# Shaping a minibinder against phosphoribosylpyrophosphate synthetase

This site on phosphoribosylpyrophosphate synthetase from Mucilaginibacter mixes aromatic and aliphatic side chains with charged groups and stretches of loop. A binder must cover nonpolar surface while compensating any polar groups it takes out of water.

Target sequence: MNNYSNKEEAIIDLQKKGYEFDYVLKSENLLCVQNRELLNPDDFEIVETHLFEREAVNDRGCVIYAIASMHNGLKGILMIAFNTFTNGLSIHLWSKLSAALICQPT

Starting binder, 75 residues: MMTREEAFEFAKPFVLLAKMAKEYPTSTFIDDDGNTAIVINIDDEDGGTVEVDFYEDDSVEEFEFSLEEFKKALQ

The two are predicted to dock like this:
């Protein structure tokens, strides 16, 4: 179950848990904003997944992932608007991110 | 080569996201080598359909599902 009322609350709580870095979605990998490191799908673990539905006409909703790097243990947040998934991700990256959406316990 | 079951499981999370966003887009997913592509198209007309096209080299395999099949699986 997602215990957060909104995405801002989730981000704050994850930051308090040590997820202090920010990841950005690329077509084949994730980019850490702070150190410019690229993580391929096999280089990270998805620790938490939180879904936030569309709330307003101009709000598309989002998915928030808590990400841990398997290389150096860095913990960070990846927030993706739902329409970003329509921009053509690699099959491998999509398979990794999407598995967390279906198998996430509540 | 892709089976019908594999196509359904690949598309299922995409249909979930489309439902949550209340938008039914088309998306293309490309293999890291660029030799394989999967295209998912959701059409909400006439009860709704989800088409999954698997492209490999010079071939294509096409799978069609009702949108209702996914809605039941995602309950």
């Amino acid at each position: 179950m997602n215990n957060y009322s909104n995405k801002e609350e989730a981000i704050i709580d994850l930051q308090k848990k040590g997820y202090e870095f920010d990841y950005v979605l690329k077509s084949e990998n994730l980019l850490c904003v702070q150190n410019r490191e690229l993580l391929n799908p096999d280089d990270f673990e998805i620790v938490e997944t939180h879904l936030f539905e569309r709330e307003a006409v101009n709000d598309r909703g989002c998915v928030i992932y808590a990400i841990a790097s398997m290389h150096n243990g860095l913990k960070g947040i990846l927030m993706i608007a739902f329409n970003t998934f329509t921009n053509g991700l690699s099959i491998h990256l999509w398979s990794k991110l999407s598995a967390a959406l279906i198998c996430q316990p509540t | 080569m892709m089976t019908r079951e594999e196509a359904f499981e690949f598309a299922k999370p995409f249909v979930l996201l489309a439902k949550m966003a209340k938008e039914y887009p088309t998306s293309t997913f490309i293999d890291d080598d660029g030799n394989t592509a999967i295209v998912i198209n959701i059409d909400d007309e006439d009860g709704g359909t989800v088409e999954v096209d698997f492209y490999e080299d010079d071939s294509v395999e096409e799978f069609e599902f009702s949108l209702e099949e996914f809605k039941k699986a995602l309950q």

All structures here are computed, and each binding outcome is judged from a modelled interface rather than measured. Every trial makes its substitutions in the running best and is compared with it. Residues belong to the binder unless identified as the target's.

## Trial 1: P to L at position 13

What does leucine do in place of this first-helix proline?

Prediction: The substitution is predicted to boost binding. P13 rests against target W94, S98 and I102. L13 trades the last of these for target L97 and L101, and its backbone hydrogen-bonds to target S98. Leucine probably fills this nonpolar patch better, and it restores a backbone NH to the helix. This becomes the running best.

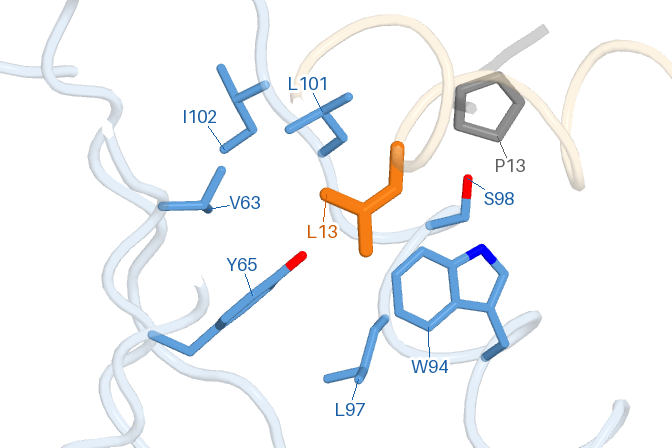
P to L at position 13 near target W94, L97, S98 and L101, with the old side chain gray, the new orange and target residues blue. In every panel, a dashed line is a polar contact in that particular model; some don't hold up in repeat predictions, and the text doesn't count them.

## Trial 2: F to G at position 29, I to L at position 38, A to H at position 73

How do two strand substitutions and one in the tail fare?

Prediction: This variant is predicted to bind far worse. F29 lies against target L89 and W94, whereas G29 only grazes target T86, N87 and G88. Positions 38 and 73 remain marginal contacts. Losing the ring is the likeliest cause, though it is not isolated.

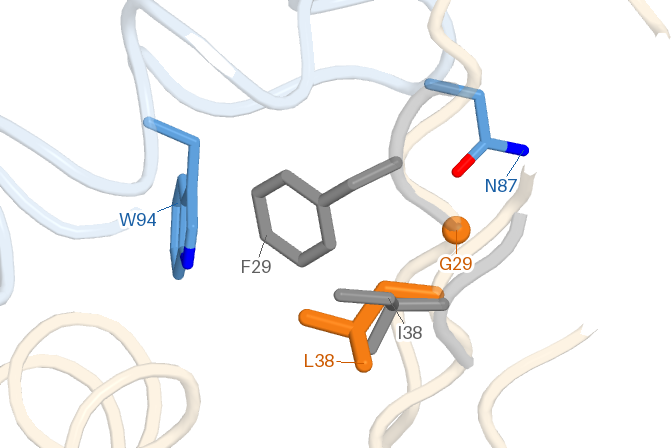
F to G at position 29 and I to L at position 38 near target N87 and W94, with the old binder overlaid on the new pose.

## Trial 3: T to S at position 28, A to V at position 37, L to N at position 74

What follows from resizing two strand residues and making the tail more polar?

Prediction: Together they are predicted to boost binding. V37 settles against target I91, which alanine hardly reaches. S28 hydrogen-bonds to target N87, replacing T28's backbone bonds to target N87 and G88. N74 gives up leucine's contacts with target L101 and C103, while binder F8, K12 and L16 gather around that cysteine. Binder D32 also stops lying near the like-charged target E28. No substitution can take sole credit, and all three enter the running best.

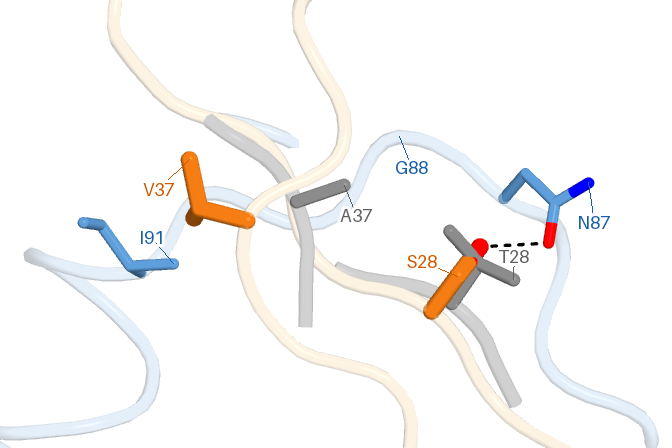
T to S at position 28 and A to V at position 37 beside target N87, G88 and I91.

## Trial 4: L to F at position 17

How does an aromatic ring fare at this helix position?

Prediction: It is predicted to diminish binding sharply. L17 nestles among target C62, V63, A81 and F82. The variant cannot be placed reliably, perhaps because the ring is too bulky for that space. L17 stays.

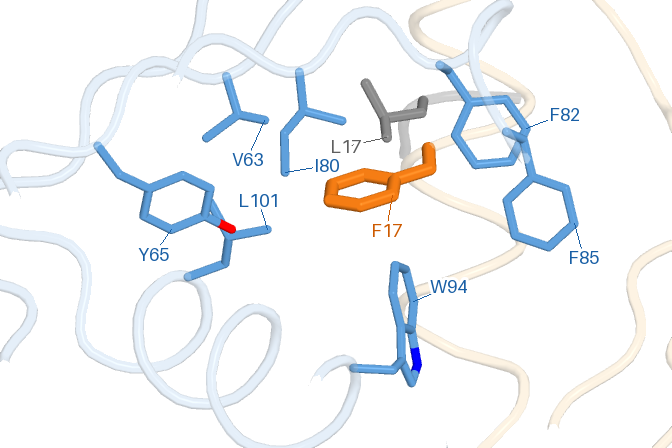
L to F at position 17 among target V63, I80, F82 and F85.

## Trial 5: I to T at position 30

What does a hydroxyl do in the first strand?

Prediction: Binding is predicted to stay about the same. Both residues touch target G88 and pair their backbone with target L89 and I91, which may explain the tolerance. Threonine's added hydrogen bond to the backbone of target G88 brings no clear benefit, so I30 remains.

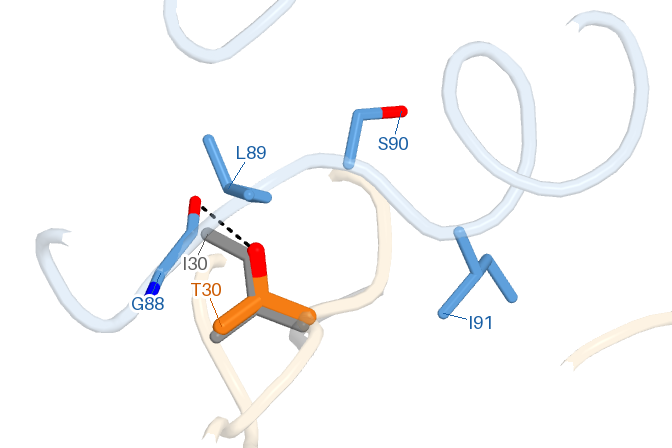
I to T at position 30 alongside target G88, L89, S90 and I91.

## Trial 6: E to D at position 9, F to L at position 14, F to V at position 29

What if an acid shortens and two rings become aliphatic?

Prediction: The design is predicted to bind much worse. In the running best, E9 bonds through its backbone to target S98, F14 meets target F82, F85 and W94, and F29 also covers that tryptophan. The variant has no dependable placement and is dropped. Lost aromatic surface is a plausible cause.

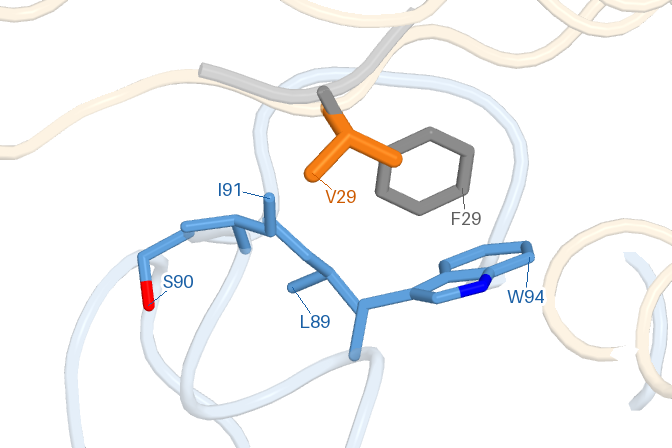
F to V at position 29 near target L89, I91 and W94.

## Trial 7: F to A at position 8, E to L at position 69, Q to I at position 75

What comes of trimming a helix residue and making the tail greasier?

Prediction: These substitutions are predicted to diminish binding greatly. F8 covers target C103 and P105, while E69 and Q75 only skim the target. That points tentatively to the missing ring, although the variant's position is too uncertain to show new contacts.

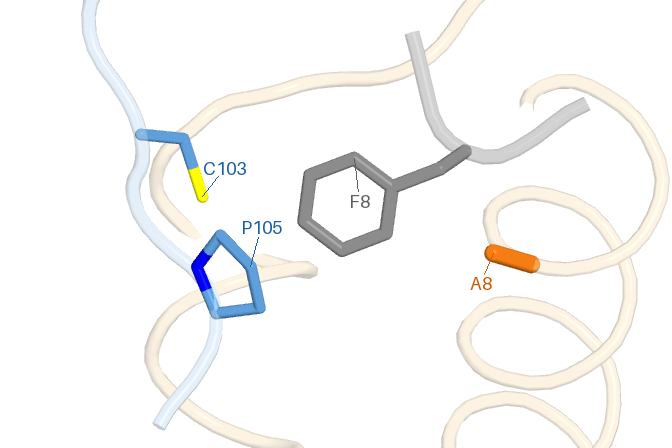
F to A at position 8 near target C103 and P105, with the variant overlaid on the earlier pose.

## Trial 8: L to E at position 13, E to M at position 68, K to I at position 72

What happens when the helix gains a charge and the tail loses two?

Prediction: The result is predicted to bind far worse, with no trustworthy bound arrangement. L13 sits among target V63, W94, L97 and L101, where burying a carboxylate is probably costly. Replacing K72 also removes its salt bridge to target E53, so either change could contribute.

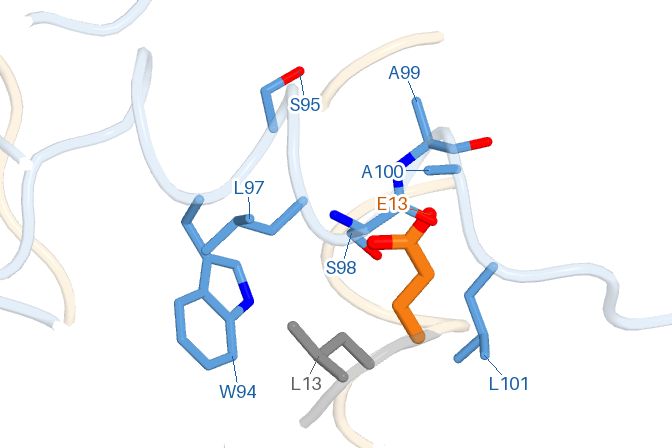
L to E at position 13 near target W94, L97 and L101, with the variant superimposed on the earlier pose.

## Trial 9: F to Y at position 10, K to A at position 12, F to L at position 29

How does the interface respond to altering two rings and a lysine?

Prediction: The combination is predicted to diminish binding severely. Y10 still meets target I91 and S95, but exchanges packing against target W94 for a backbone hydrogen bond. A12 loses lysine's contacts with target L101 and C103, touching target I102 instead. L29 retains target L89 and W94. The helix changes look more disruptive, but none is tested alone.

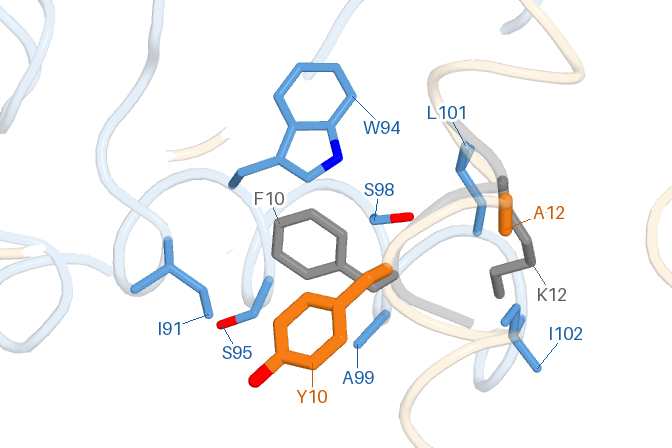
F to Y at position 10 and K to A at position 12 near target I91, W94, L101 and I102.

## Trial 10: E to P at position 23

What does proline do in the loop after the helix?

Prediction: This design is predicted to bind much worse. E23 forms a salt bridge with target R60 and leans on target F82, while P23 makes no lasting contact. Binder F14 and L17 also lose target F82. Both the missing charge and a stiffer loop may matter, and E23 stays.

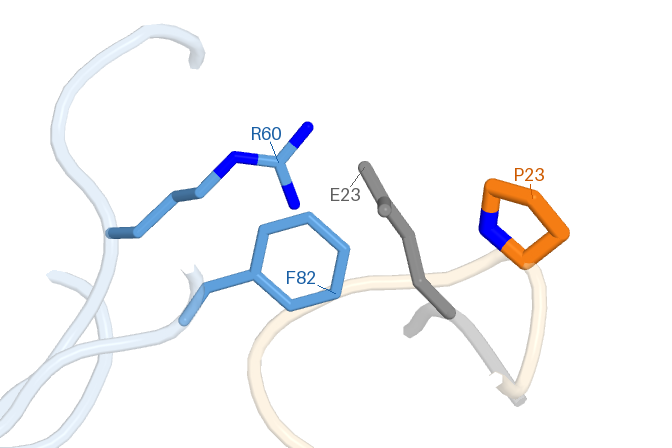
E to P at position 23 beside target R60 and F82.

## Trial 11: F to L at position 10, L to I at position 17, K to E at position 71

How do two hydrophobic swaps combine with a charge reversal?

Prediction: They are predicted to diminish binding greatly, leaving the binder's placement unresolved. Beforehand, F10 contacts target I91, W94 and S95, L17 sits by target V63, and K71 pairs its backbone with target Q104. Isoleucine's earlier branching may suit the helix poorly, but the effects cannot be separated.

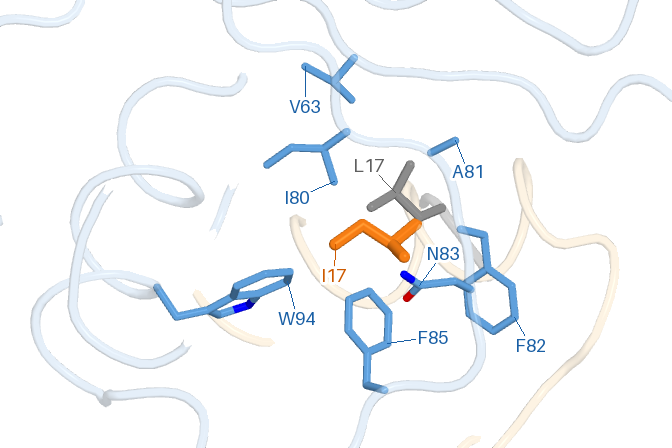
L to I at position 17 near target V63, A81 and F82, with the variant overlaid on the earlier pose.

## Trial 12: F to Y at position 8

What difference does a hydroxyl make to this helix ring?

Prediction: The tyrosine variant is predicted to bind worse. F8 touches target C103 and P105, but Y8 keeps only the cysteine. The hydroxyl may shift the ring away from the proline, so F8 is retained.

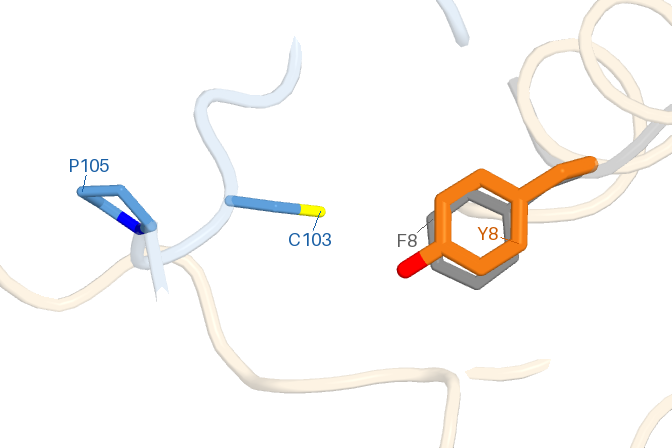
F to Y at position 8 beside target C103 and P105.

## Trial 13: A to L at position 18, A to D at position 21, E to R at position 23

What do new bulk and charges do around the helix's end?

Prediction: This set is predicted to diminish binding sharply. All three original residues contact target F82, and A21 and E23 also meet target R60. No reliable complex emerges. Crowding at the ring and repulsion between arginines are both possible.

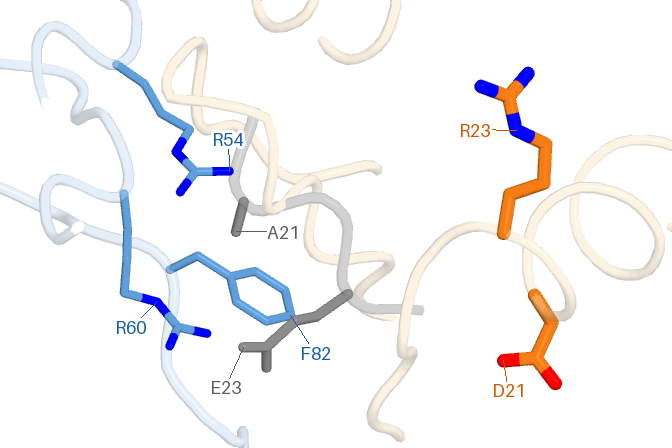
A to D at position 21 and E to R at position 23 near target R54, R60 and F82, with the variant set on the earlier pose.

## Trial 14: E to D at position 9, L to M at position 17, I to N at position 30

How do a shorter acid, a flexible hydrophobe and an amide fare?

Prediction: The variant is predicted to bind worse. D9 and N30 preserve their predecessors' backbone bonds. M17 keeps target V63 and A81 but exchanges target C62 and F82 for I80 and F85, while binder F14 and M20 lose contacts. This suggests, without isolating it, that leucine's shape fits better.

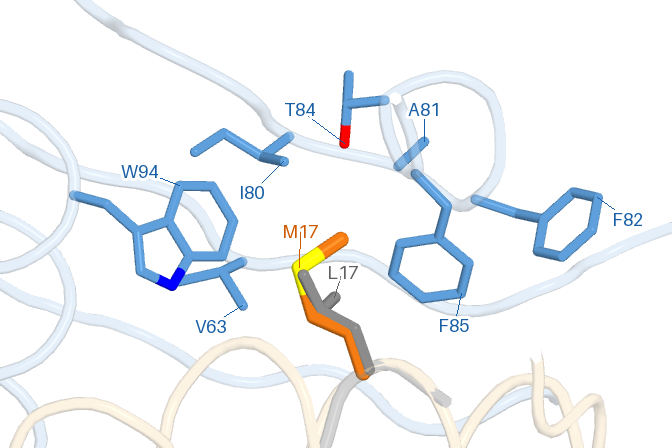
L to M at position 17 among target V63, I80, A81, F82 and F85.

## Trial 15: K to L at position 12

What happens when this helix lysine becomes nonpolar?

Prediction: Leucine is predicted to diminish binding. K12 lies along target L101 and C103 and hydrogen-bonds to the backbone of the former. L12 touches target L101 and I102 but cannot make that bond, and binder F8 and L16 lose target C103. Lysine's amine may help position this target loop.

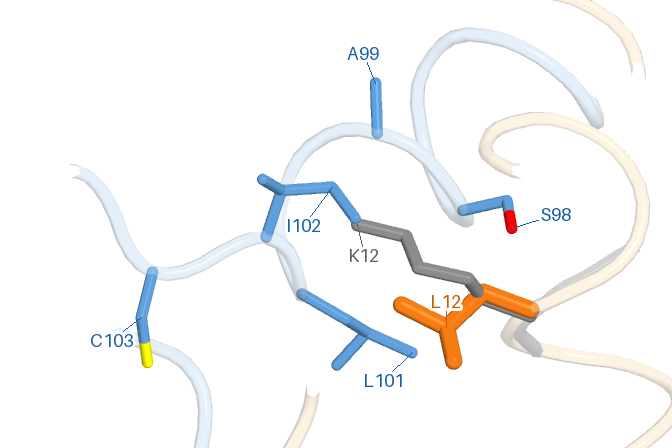
K to L at position 12 near target S98, L101, I102 and C103.

## Trial 16: S to I at position 28

How does a branched hydrophobe fare at this strand position?

Prediction: With isoleucine, the design is predicted to bind far worse, and its docking becomes uncertain. S28 hydrogen-bonds to target N87. Since the earlier threonine also supports a modelled interface, a small polar residue seems to suit this spot.

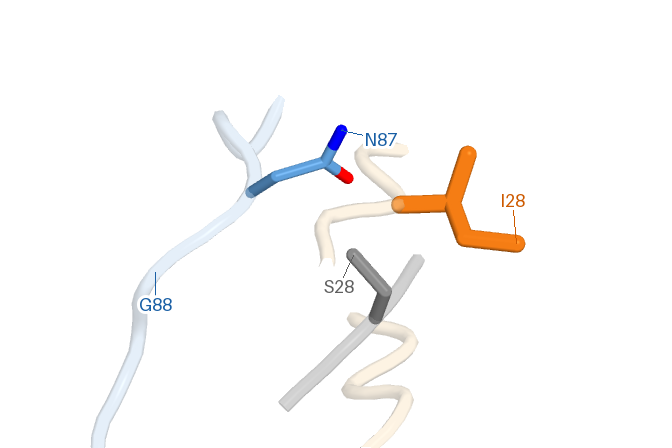
S to I at position 28 near target N87 and G88, with the variant overlaid on the earlier pose.

## What this target wants from a binder

The best design is that of trial 3, carrying L13, S28, V37 and N74. It is predicted to bind far better than the start, with a confidently modelled interface.

Final sequence: MMTREEAFEFAKLFVLLAKMAKEYPTSSFIDDDGNTVIVINIDDEDGGTVEVDFYEDDSVEEFEFSLEEFKKANQ

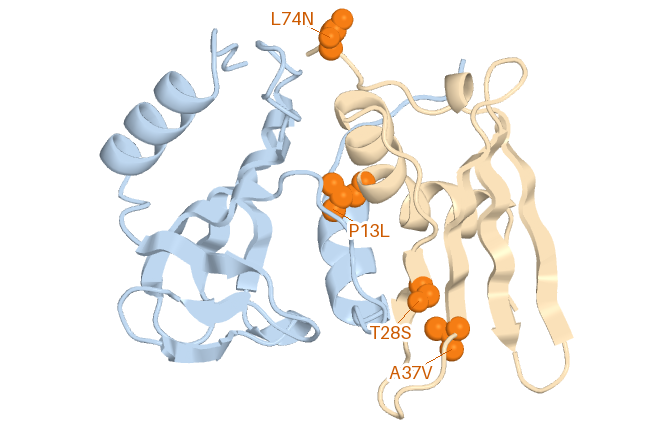
The whole final complex, with the target pale blue, the binder pale orange and side chains that differ from the start as orange spheres.

The predictions favor a closely fitted nonpolar helix face: leucine at 13 against target W94, L97 and L101, leucine at 17 by target V63 and F82, and phenylalanine at 8 over target C103 and P105. Phenylalanines at 10, 14 and 29 around target W94, and valine at 37 on target I91, also appear favored, though only from combined substitutions.

Around that core, they favor lysine at 12 for the backbone of target L101, glutamate at 23 for target R60, and a small hydroxyl-bearing residue at 28 for target N87. Position 30 pairs through its backbone and accepts isoleucine or threonine.

They argue against a ring at 17, tyrosine at 8, and nonpolar replacements at 12, 23 or 28. Less directly, they discourage charge at 13, very small residues at 8 or 29, and added bulk at 18 and 21.